Mutating a helical minibinder against a Rieske (2Fe-2S) protein

The starting design was a 93-residue helical minibinder, and its target was a Rieske iron-sulfur protein from Pseudomonadota. All structures here were computed, and mutants were judged by predicted interface scores, with no affinity ever measured.

Target sequence: MTIQTPPPPSEPSHLACARSDVPTDGAVLTCRVEGRAIAVARRSAGSDDIVAFDTRCPHMDGPLRLGRVVEGEVICPWHFFRFDVCTGHAVACDKSQMQLKIYPVKVLDEKVYVDIQ

Starting binder sequence: QNLYEINPHFVKKFRKFSKSELEEILSYLEKFLETGDYSFIKKAMELVKRKFPDDKDIKEMVKNFEELSNKHIGYVVEMYIEILEFVLEELDQ

Here is the predicted structure of the unmutated complex.
């Protein structure tokens, strides 16, 4: 079996954590990647799907690190806005123009890599 | 960790309630946890709205709280209880 060469250089992903570090109950893990604090969570309770997003709520910078992810939605603890963790769109329709920054994630060999570009 | 850093909007506003008002809100939230009866959420939010009737942040928070499905409501209620208990402890000092 031939070992594949490194992936194309167009995707600067950085190691954030091990997949097993990410809480299974919907809690948010804060990782520091290239000096930036980012939120890492599972898409739903017990899921192997890892998502990454800005630690700051797009409404008023509320701390999403203290939020909870339930069934693909993270809730901000300040005003209880909810955001889809895959698209970043606000779930409450009258605020649909608010969008949470979502960072691309790769999981390789049980390690979570995040593209913060 | 300082609750001001966690949720300054809640802490700042809850400090404007009297002890008895805070205890009443807390009691309604605890009754919701015990019974699952959503009317206790509405009663708690009525007290909050009555205290701050023209506050836009409060209006947004109450609306979002009342629209929460069962999947998020437990987390939010538990967080409110923690903040209320923290503010009540401060008043006893």
């Amino acid at each position: 079996m031939t070992i594949q060469t490194p992936p194309p250089p167009s995707e600067p992903s950085h190691l954030a954590c091990a997949r097993s570090d990410v809480p299974t109950d919907g809690a948010v893990l804060t990782c520091r990647v290239e000096g930036r604090a980012i939120a890492v969570a599972r898409r739903s309770a017990g899921s192997d799907d890892i998502v990454a997003f800005d630690t700051r709520c797009p409404h008023m910078d509320g701390p999403l690190r203290l939020g909870r992810v339930v069934e693909g939605e993270v809730i901000c603890p300040w005003h209880f806005f909810r955001f889809d963790v895959c698209t970043g769109h606000a779930v409450a329709c009258d605020k649909s123009q608010m969008q949470l920054k979502i960072y691309p994630v790769k999981v390789l060999d049980e390690k979570v890599y995040v593209d913060i570009q | 960790q300082n609750l001001y850093e966690i949720n300054p909007h809640f802490v700042k506003k809850f400090r404007k309630f009297s002890k008895s008002e805070l205890e009443e809100i807390l009691s309604y939230l605890e009754k919701f946890l015990e019974t699952g009866d959503y009317s206790f959420i509405k009663k708690a939010m009525e007290l909050v709205k009555r205290k701050f009737p023209d506050d836009k942040d409060i209006k947004e928070m109450v609306k979002n709280f009342e629209e929460l499905s069962n999947k998020h409501i437990g987390y939010v209620v538990e967080m409110y209880i923690e903040i209320l208990e923290f503010v009540l402890e401060e008043l006893d000092q």

The binder's fourth and fifth helices lay across the target's Pro77 to Arg82 stretch, with binder Met61, Asn64, Phe65, Val76 and Tyr80 gathered around target Phe80. The fifth helix also reached the target strands carrying Arg68, Val70 and Ile75, while the binder's N-terminal loop and first helix met target Trp78. Each mutant was made from, and compared with, the best design so far, called the template.

1. The first mutant had glutamine in place of His72, a fifth-helix binder residue that rested against target Val70, Ile75 and Arg82. It ranked higher and became the template. Gln72 kept the Val70 and Ile75 contacts, left Arg82 and hydrogen-bonded to target Glu73. Elsewhere, binder Glu67 paired with Arg82 and binder Ser69 bonded to target Glu71, although binder Lys71 lost its salt bridge there. A flexible amide probably suited this partly polar strand surface better than a ring.

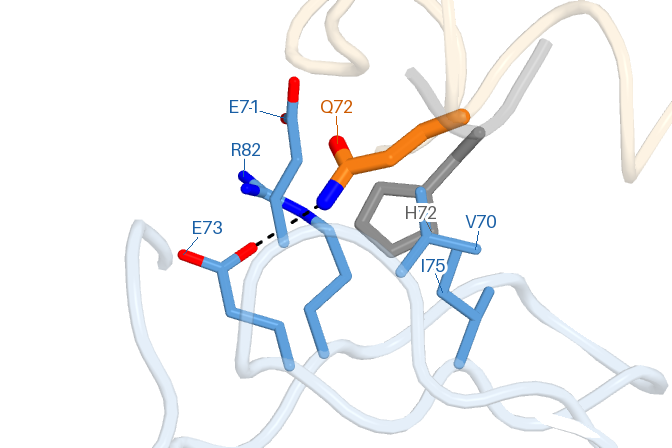
Glutamine in place of binder His72 near target Val70, Glu73, Ile75 and Arg82, with the old side chain gray, the new one orange and target residues blue. Dashes in these pictures mark polar contacts in a single prediction; the text counts only contacts that most of the models share.

2. Tyrosine went in place of Lys63 on the binder's fourth helix, where the template's lysine had no consistent target contact. The ranking was essentially unchanged, and the template stayed. Tyr63 leaned on target Asp94, but a ring against a charged loop residue apparently offered little.

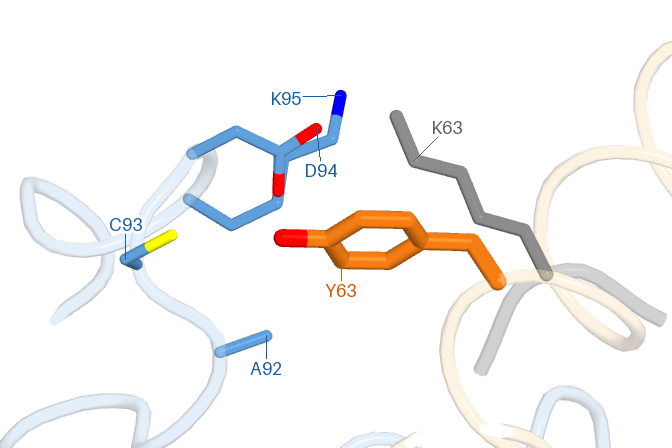
Tyrosine in place of binder Lys63, beside target Asp94 and Lys95.

3. This mutant combined lysine in place of Glu60 with methionine in place of Leu68. Binder Glu60 had only grazed target His79 and Phe81, and Leu68, in the loop after the fourth helix, had lain against target Arg82. The pair was predicted to bind worse and was dropped. Lys60 touched Phe81 and Met68 still met Arg82, but binder Glu67 lost its salt bridge and binder Phe65 left target Phe80. A positive charge near target Lys95 may have been unwelcome, though neither mutation was tested alone.

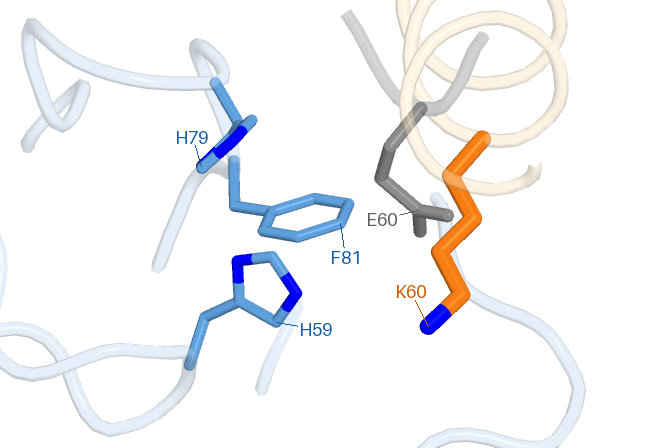
Lysine in place of binder Glu60, with target His59, His79 and Phe81.

4. Next came glutamate in place of Tyr80, which packed against target Phe80 from the binder's fifth helix. The score hardly moved, so tyrosine remained. Glu80 reached the same phenylalanine, suggesting that this contact did not require an aromatic ring.

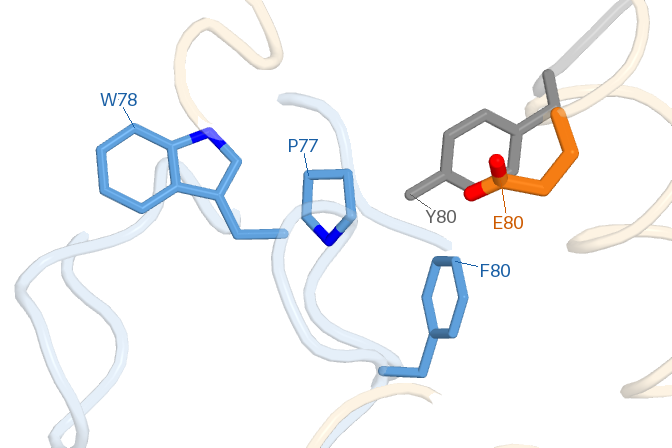
Glutamate in place of binder Tyr80, near target Pro77, Trp78 and Phe80.

5. Lysine in place of Glu67 reversed a charge on the binder's fourth helix, where the glutamate had both a salt bridge and a backbone hydrogen bond with target Arg82. The mutant ranked level with the template and was not kept. Lys67 retained the backbone bond and reached target Ala92, bonding to its main chain. Either the salt bridge was worth little or the new contacts made up for it.

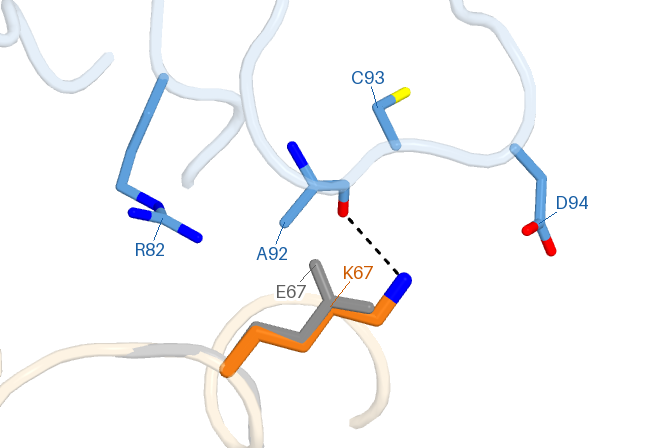
Lysine in place of binder Glu67, with target Arg82 and Ala92.

6. Aspartate was put in place of Asn64, a fourth-helix binder residue that hydrogen-bonded to the backbone of target His79 and nestled against target Phe80 and Phe81. The predicted loss was large. Asp64 gave up all of these for a salt bridge with target Lys95, and binder Asp57 lost hold of His79. Aspartate is close to asparagine in shape but lacks its hydrogen-bond donor, and a charge probably fitted poorly beside the rings.

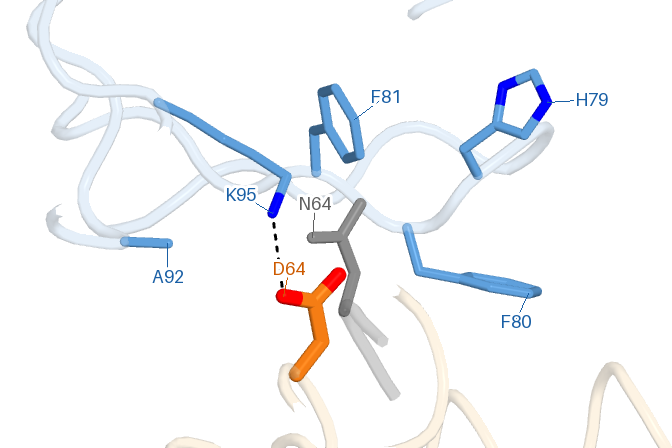
Aspartate in place of binder Asn64, with target His79, Phe80, Phe81 and Lys95.

7. With the template unchanged, tryptophan in place of Asn64 altered the same binder contact with target His79, Phe80 and Phe81. This mutant ranked far lower and was discarded. Trp64 lay against target Phe81, Ala92 and Asp94, without the His79 bond, and both it and binder Phe65 were off Phe80. The indole was likely too bulky to sit where the small amide had.

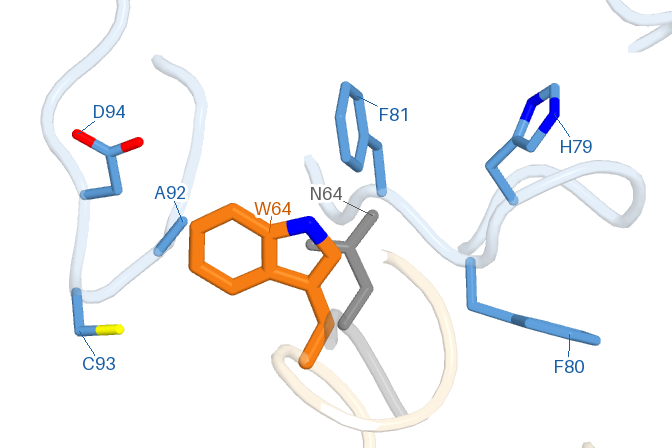
Tryptophan in place of binder Asn64, among target Phe80, Phe81, Ala92 and Asp94.

8. Alanine went in place of Phe14, a residue of the binder's first helix with no lasting target contact. The result was a large predicted gain and a new template. Ala14 did not reach the target either. However, binder Met61 now touched target His79 and binder Tyr80 bonded to the backbone of target Pro77, while binder Phe10 and Met79 left target Trp78 and Phe80, respectively. Removing the ring may have let the helices settle differently, but the contacts alone did not explain so large an effect.

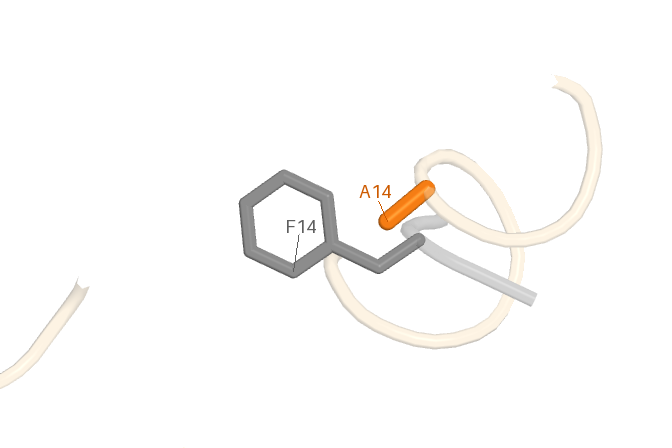
Alanine in place of binder Phe14, with no target residue near enough to draw.

9. Two mutations fell in the binder's fourth helix: proline in place of Glu60 and arginine in place of Phe65. Glu60 had been bonding to target His59 and touching His79 and Phe81, while Phe65 met target Phe80. The mutant was far inferior by the score. Pro60 kept the packing without the hydrogen bond, and Arg65 found no stable partner. Proline can distort a helix and arginine removed an aromatic contact, so either could have been responsible.

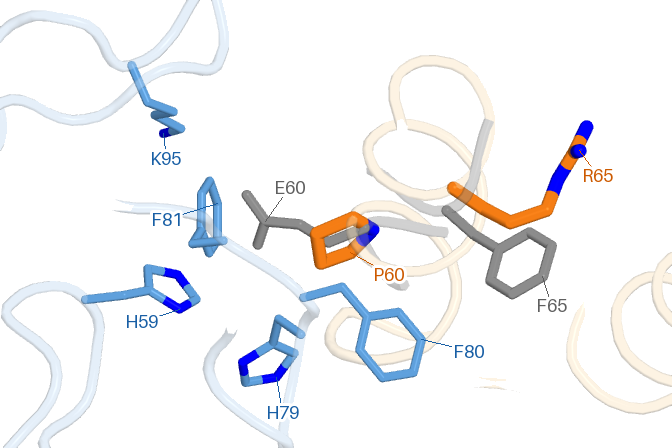
Proline in place of binder Glu60 and arginine in place of Phe65, with target His59, His79, Phe80 and Phe81.

10. Alanine in place of Met61 shortened a fourth-helix binder side chain that lay against target His79 and Phe80. It ranked lower, and methionine stayed. Ala61 still touched both residues, but a methyl group presumably filled the space less well. Binder Glu60 also lost its bond to target His59.

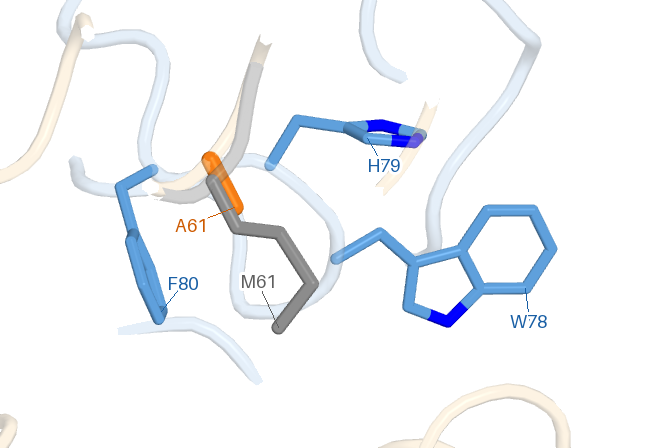
Alanine in place of binder Met61, beside target Trp78, His79 and Phe80.

11. The binder next received tyrosine in place of Asn7, a loop residue resting on target Trp78, and phenylalanine in place of Glu67, the salt-bridge partner of target Arg82. Predicted binding was much worse. Tyr7 shifted to target Pro77, and binder Ile6 lost its backbone bond to Trp78. Phe67 touched target Ala92 and made a backbone bond to Arg82. Since position 67 had tolerated lysine, the disturbed loop seemed a plausible cause, though the phenylalanine could not be cleared.

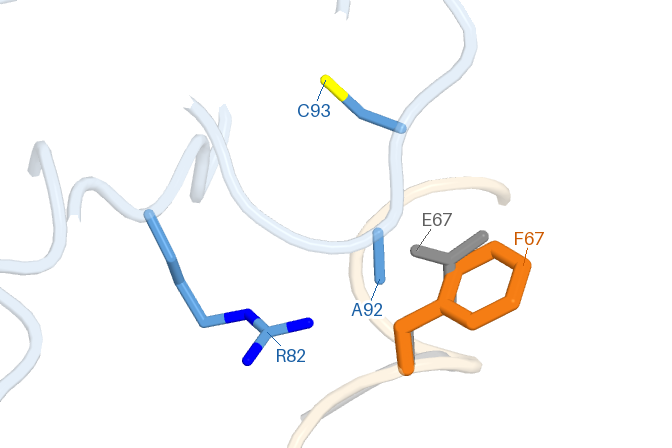
Phenylalanine in place of binder Glu67, near target Arg82 and Ala92.

12. Isoleucine went in place of binder Tyr80, which by now bonded to the backbone of target Pro77 as well as touching Phe80. There was no clear predicted gain or loss, and the template stood. Ile80 kept only the Phe80 contact, while binder Asn7 picked up a bond to Pro77 and binder Glu5 paired with target Arg65. As with glutamate, the position appeared permissive.

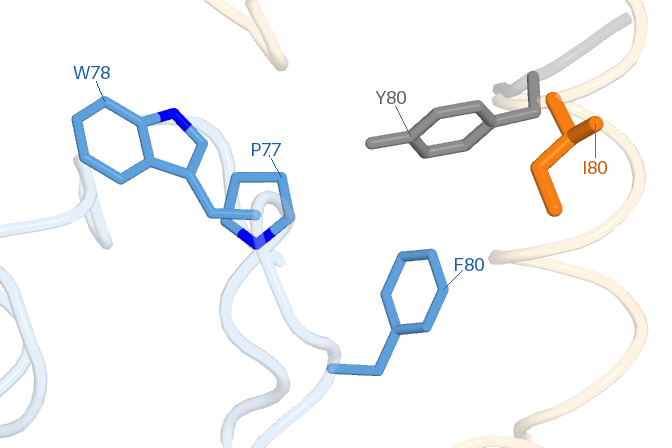
Isoleucine in place of binder Tyr80, with target Pro77, Trp78 and Phe80.

13. This mutant carried isoleucine in place of Glu60 and glutamine in place of Glu67. The first of these binder glutamates had contacted target His59, His79 and Phe81, and the second had paired with target Arg82. It was superior by the score and took over as the template. Ile60 packed against His79 and Phe81 without the His59 bond, and Gln67 made a backbone bond to Arg82 with no salt bridge. A nonpolar side chain plausibly suited those rings, but the gain belonged to the pair.

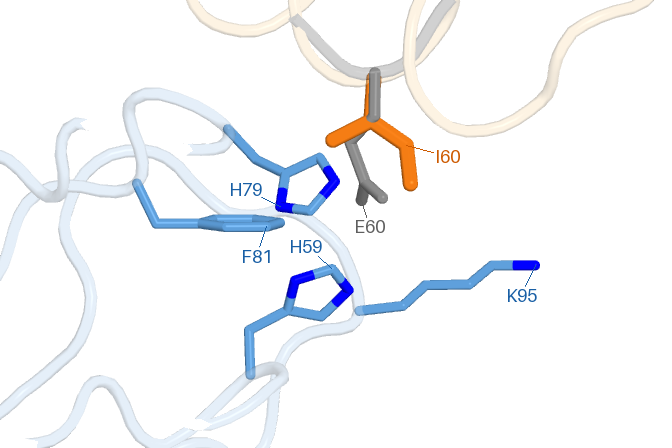
Isoleucine in place of binder Glu60, with target His59, His79 and Phe81.

14. Near the binder's N-terminus, glutamate went in place of Ile6 and tyrosine in place of His9. Ile6 had made a backbone bond to target Trp78, and His9 had rested on that residue. The mutant ranked below the template. Both contacts survived, Glu6 added a salt bridge with target Arg65 and packing on Leu66, and Tyr9 reached target Met60. Binder Tyr80 lost its bond to target Pro77, but the contacts offered no convincing reason for the drop.

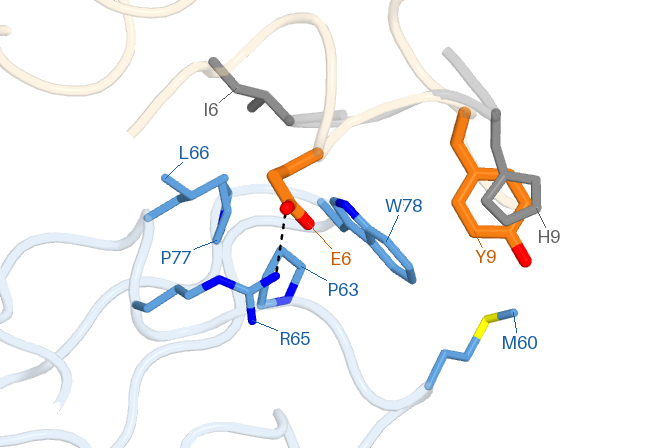
Glutamate in place of binder Ile6 and tyrosine in place of His9, with target Met60, Arg65, Leu66 and Trp78.

15. Asparagine in place of Asp57 was paired with arginine in place of Asn64. Both fourth-helix binder residues had hydrogen-bonded to target His79, and Asn64 also touched target Phe80 and Phe81. The outcome was a predicted loss. Asn57 preserved the aspartate's contacts. Arg64 still packed on the rings, but traded the His79 bond for bonds to the backbone of target Val91 and Ala92, and came close to the positive target Arg82. That made the arginine the likelier cause.

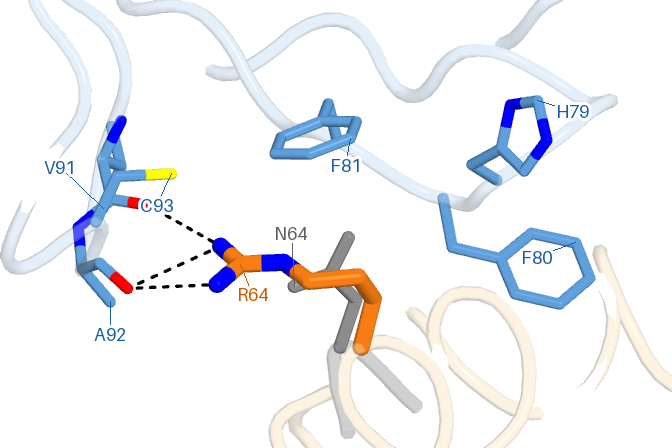
Arginine in place of binder Asn64, with target His79, Phe80, Phe81, Val91 and Ala92.

16. Glutamate went in place of binder Leu68, which lay on target Arg82, and phenylalanine in place of binder Tyr75, which bonded to the backbone of target Leu66 and touched Gly67, Arg68 and Ile75. Together they ranked much lower. Glu68 formed no regular contact, despite the nearby arginine. Phe75 kept the packing but had no hydroxyl for the bond, and binder Ser69 and Gln72 lost bonds to target Glu71 and Val70. Either mutation might have loosened this side of the interface.

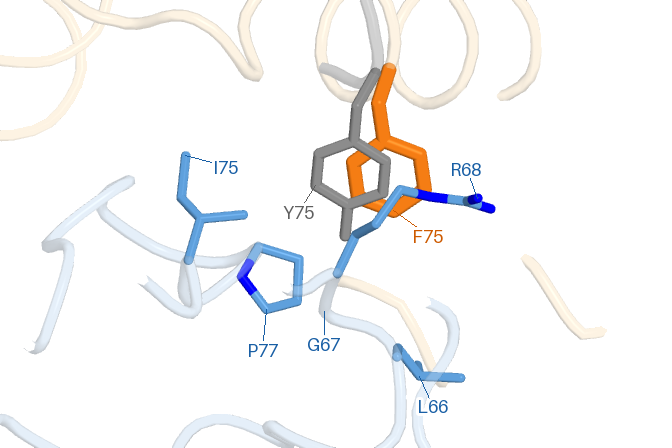
Phenylalanine in place of binder Tyr75, with target Leu66, Gly67, Arg68 and Ile75.

17. Arginine in place of Asn64 came with arginine in place of Phe65, changing two binder neighbors of target Phe80 and the residue bonded to target His79. This mutant was predicted to bind far worse. Arg64 again reached toward target Val91 and Ala92, near Arg82, while Arg65 had no dependable contact. The loss exceeded that of mutant 15, hinting that removing Phe65 carried its own cost.

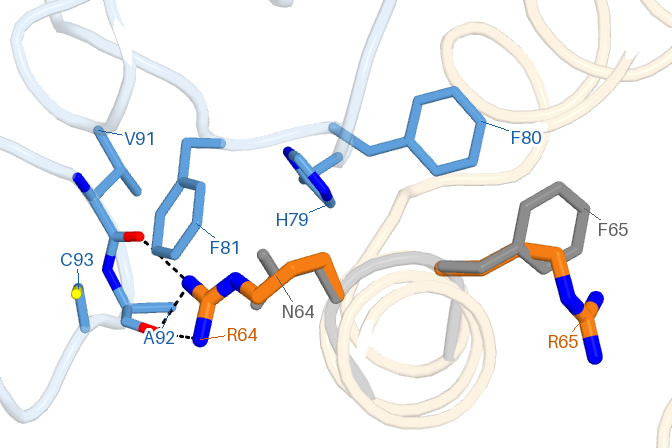
Arginine in place of both binder Asn64 and Phe65, with target His79, Phe80, Phe81 and Ala92.

18. Lysine went in place of binder Gln67, which made a backbone hydrogen bond to target Arg82. The two designs ranked about equally, so glutamine stayed. Lys67 kept that bond and added one to the backbone of target Ala92, echoing mutant 5. Charge seemed to matter little here.

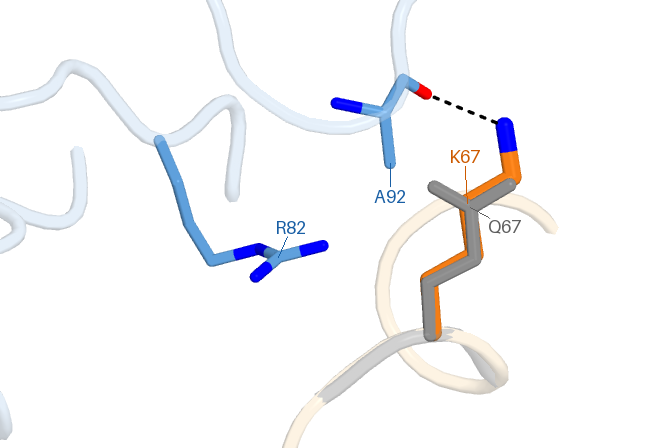
Lysine in place of binder Gln67, beside target Arg82 and Ala92.

The best design overall was mutant 13, with alanine in place of Phe14, isoleucine in place of Glu60, and glutamine in place of both Glu67 and His72. It ranked far above the start and had a confidently predicted interface.

Final binder sequence: QNLYEINPHFVKKARKFSKSELEEILSYLEKFLETGDYSFIKKAMELVKRKFPDDKDIKIMVKNFEQLSNKQIGYVVEMYIEILEFVLEELDQ

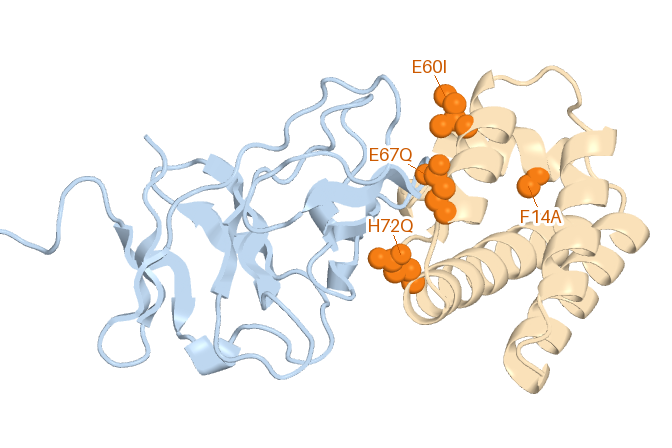
The final complex, with the target pale blue, the binder pale orange and the side chains that differ from the start as orange spheres.

Overall, the predictions favored a close, largely nonpolar fit around target His79, Phe80 and Phe81. At its center they preferred binder Asn64, small, neutral and bonded to the His79 backbone, with methionine's bulk at 61 and probably an aromatic ring at 65. Along the target's strands they favored glutamine at binder position 72 and, on evidence from a double mutant only, Leu68 and Tyr75. Isoleucine at 60 was favored together with glutamine at 67, and alanine beat phenylalanine at 14, away from the interface. Binder positions 63, 67 and 80 tolerated the single mutations tried.

The predictions argued against charge or bulk at binder position 64 and against shrinking Met61. Less certainly, they disfavored lysine or proline at 60, arginine at 65, and the changes tried in the N-terminal segment facing target Trp78. Extra salt bridges were no reliable route to a higher rank.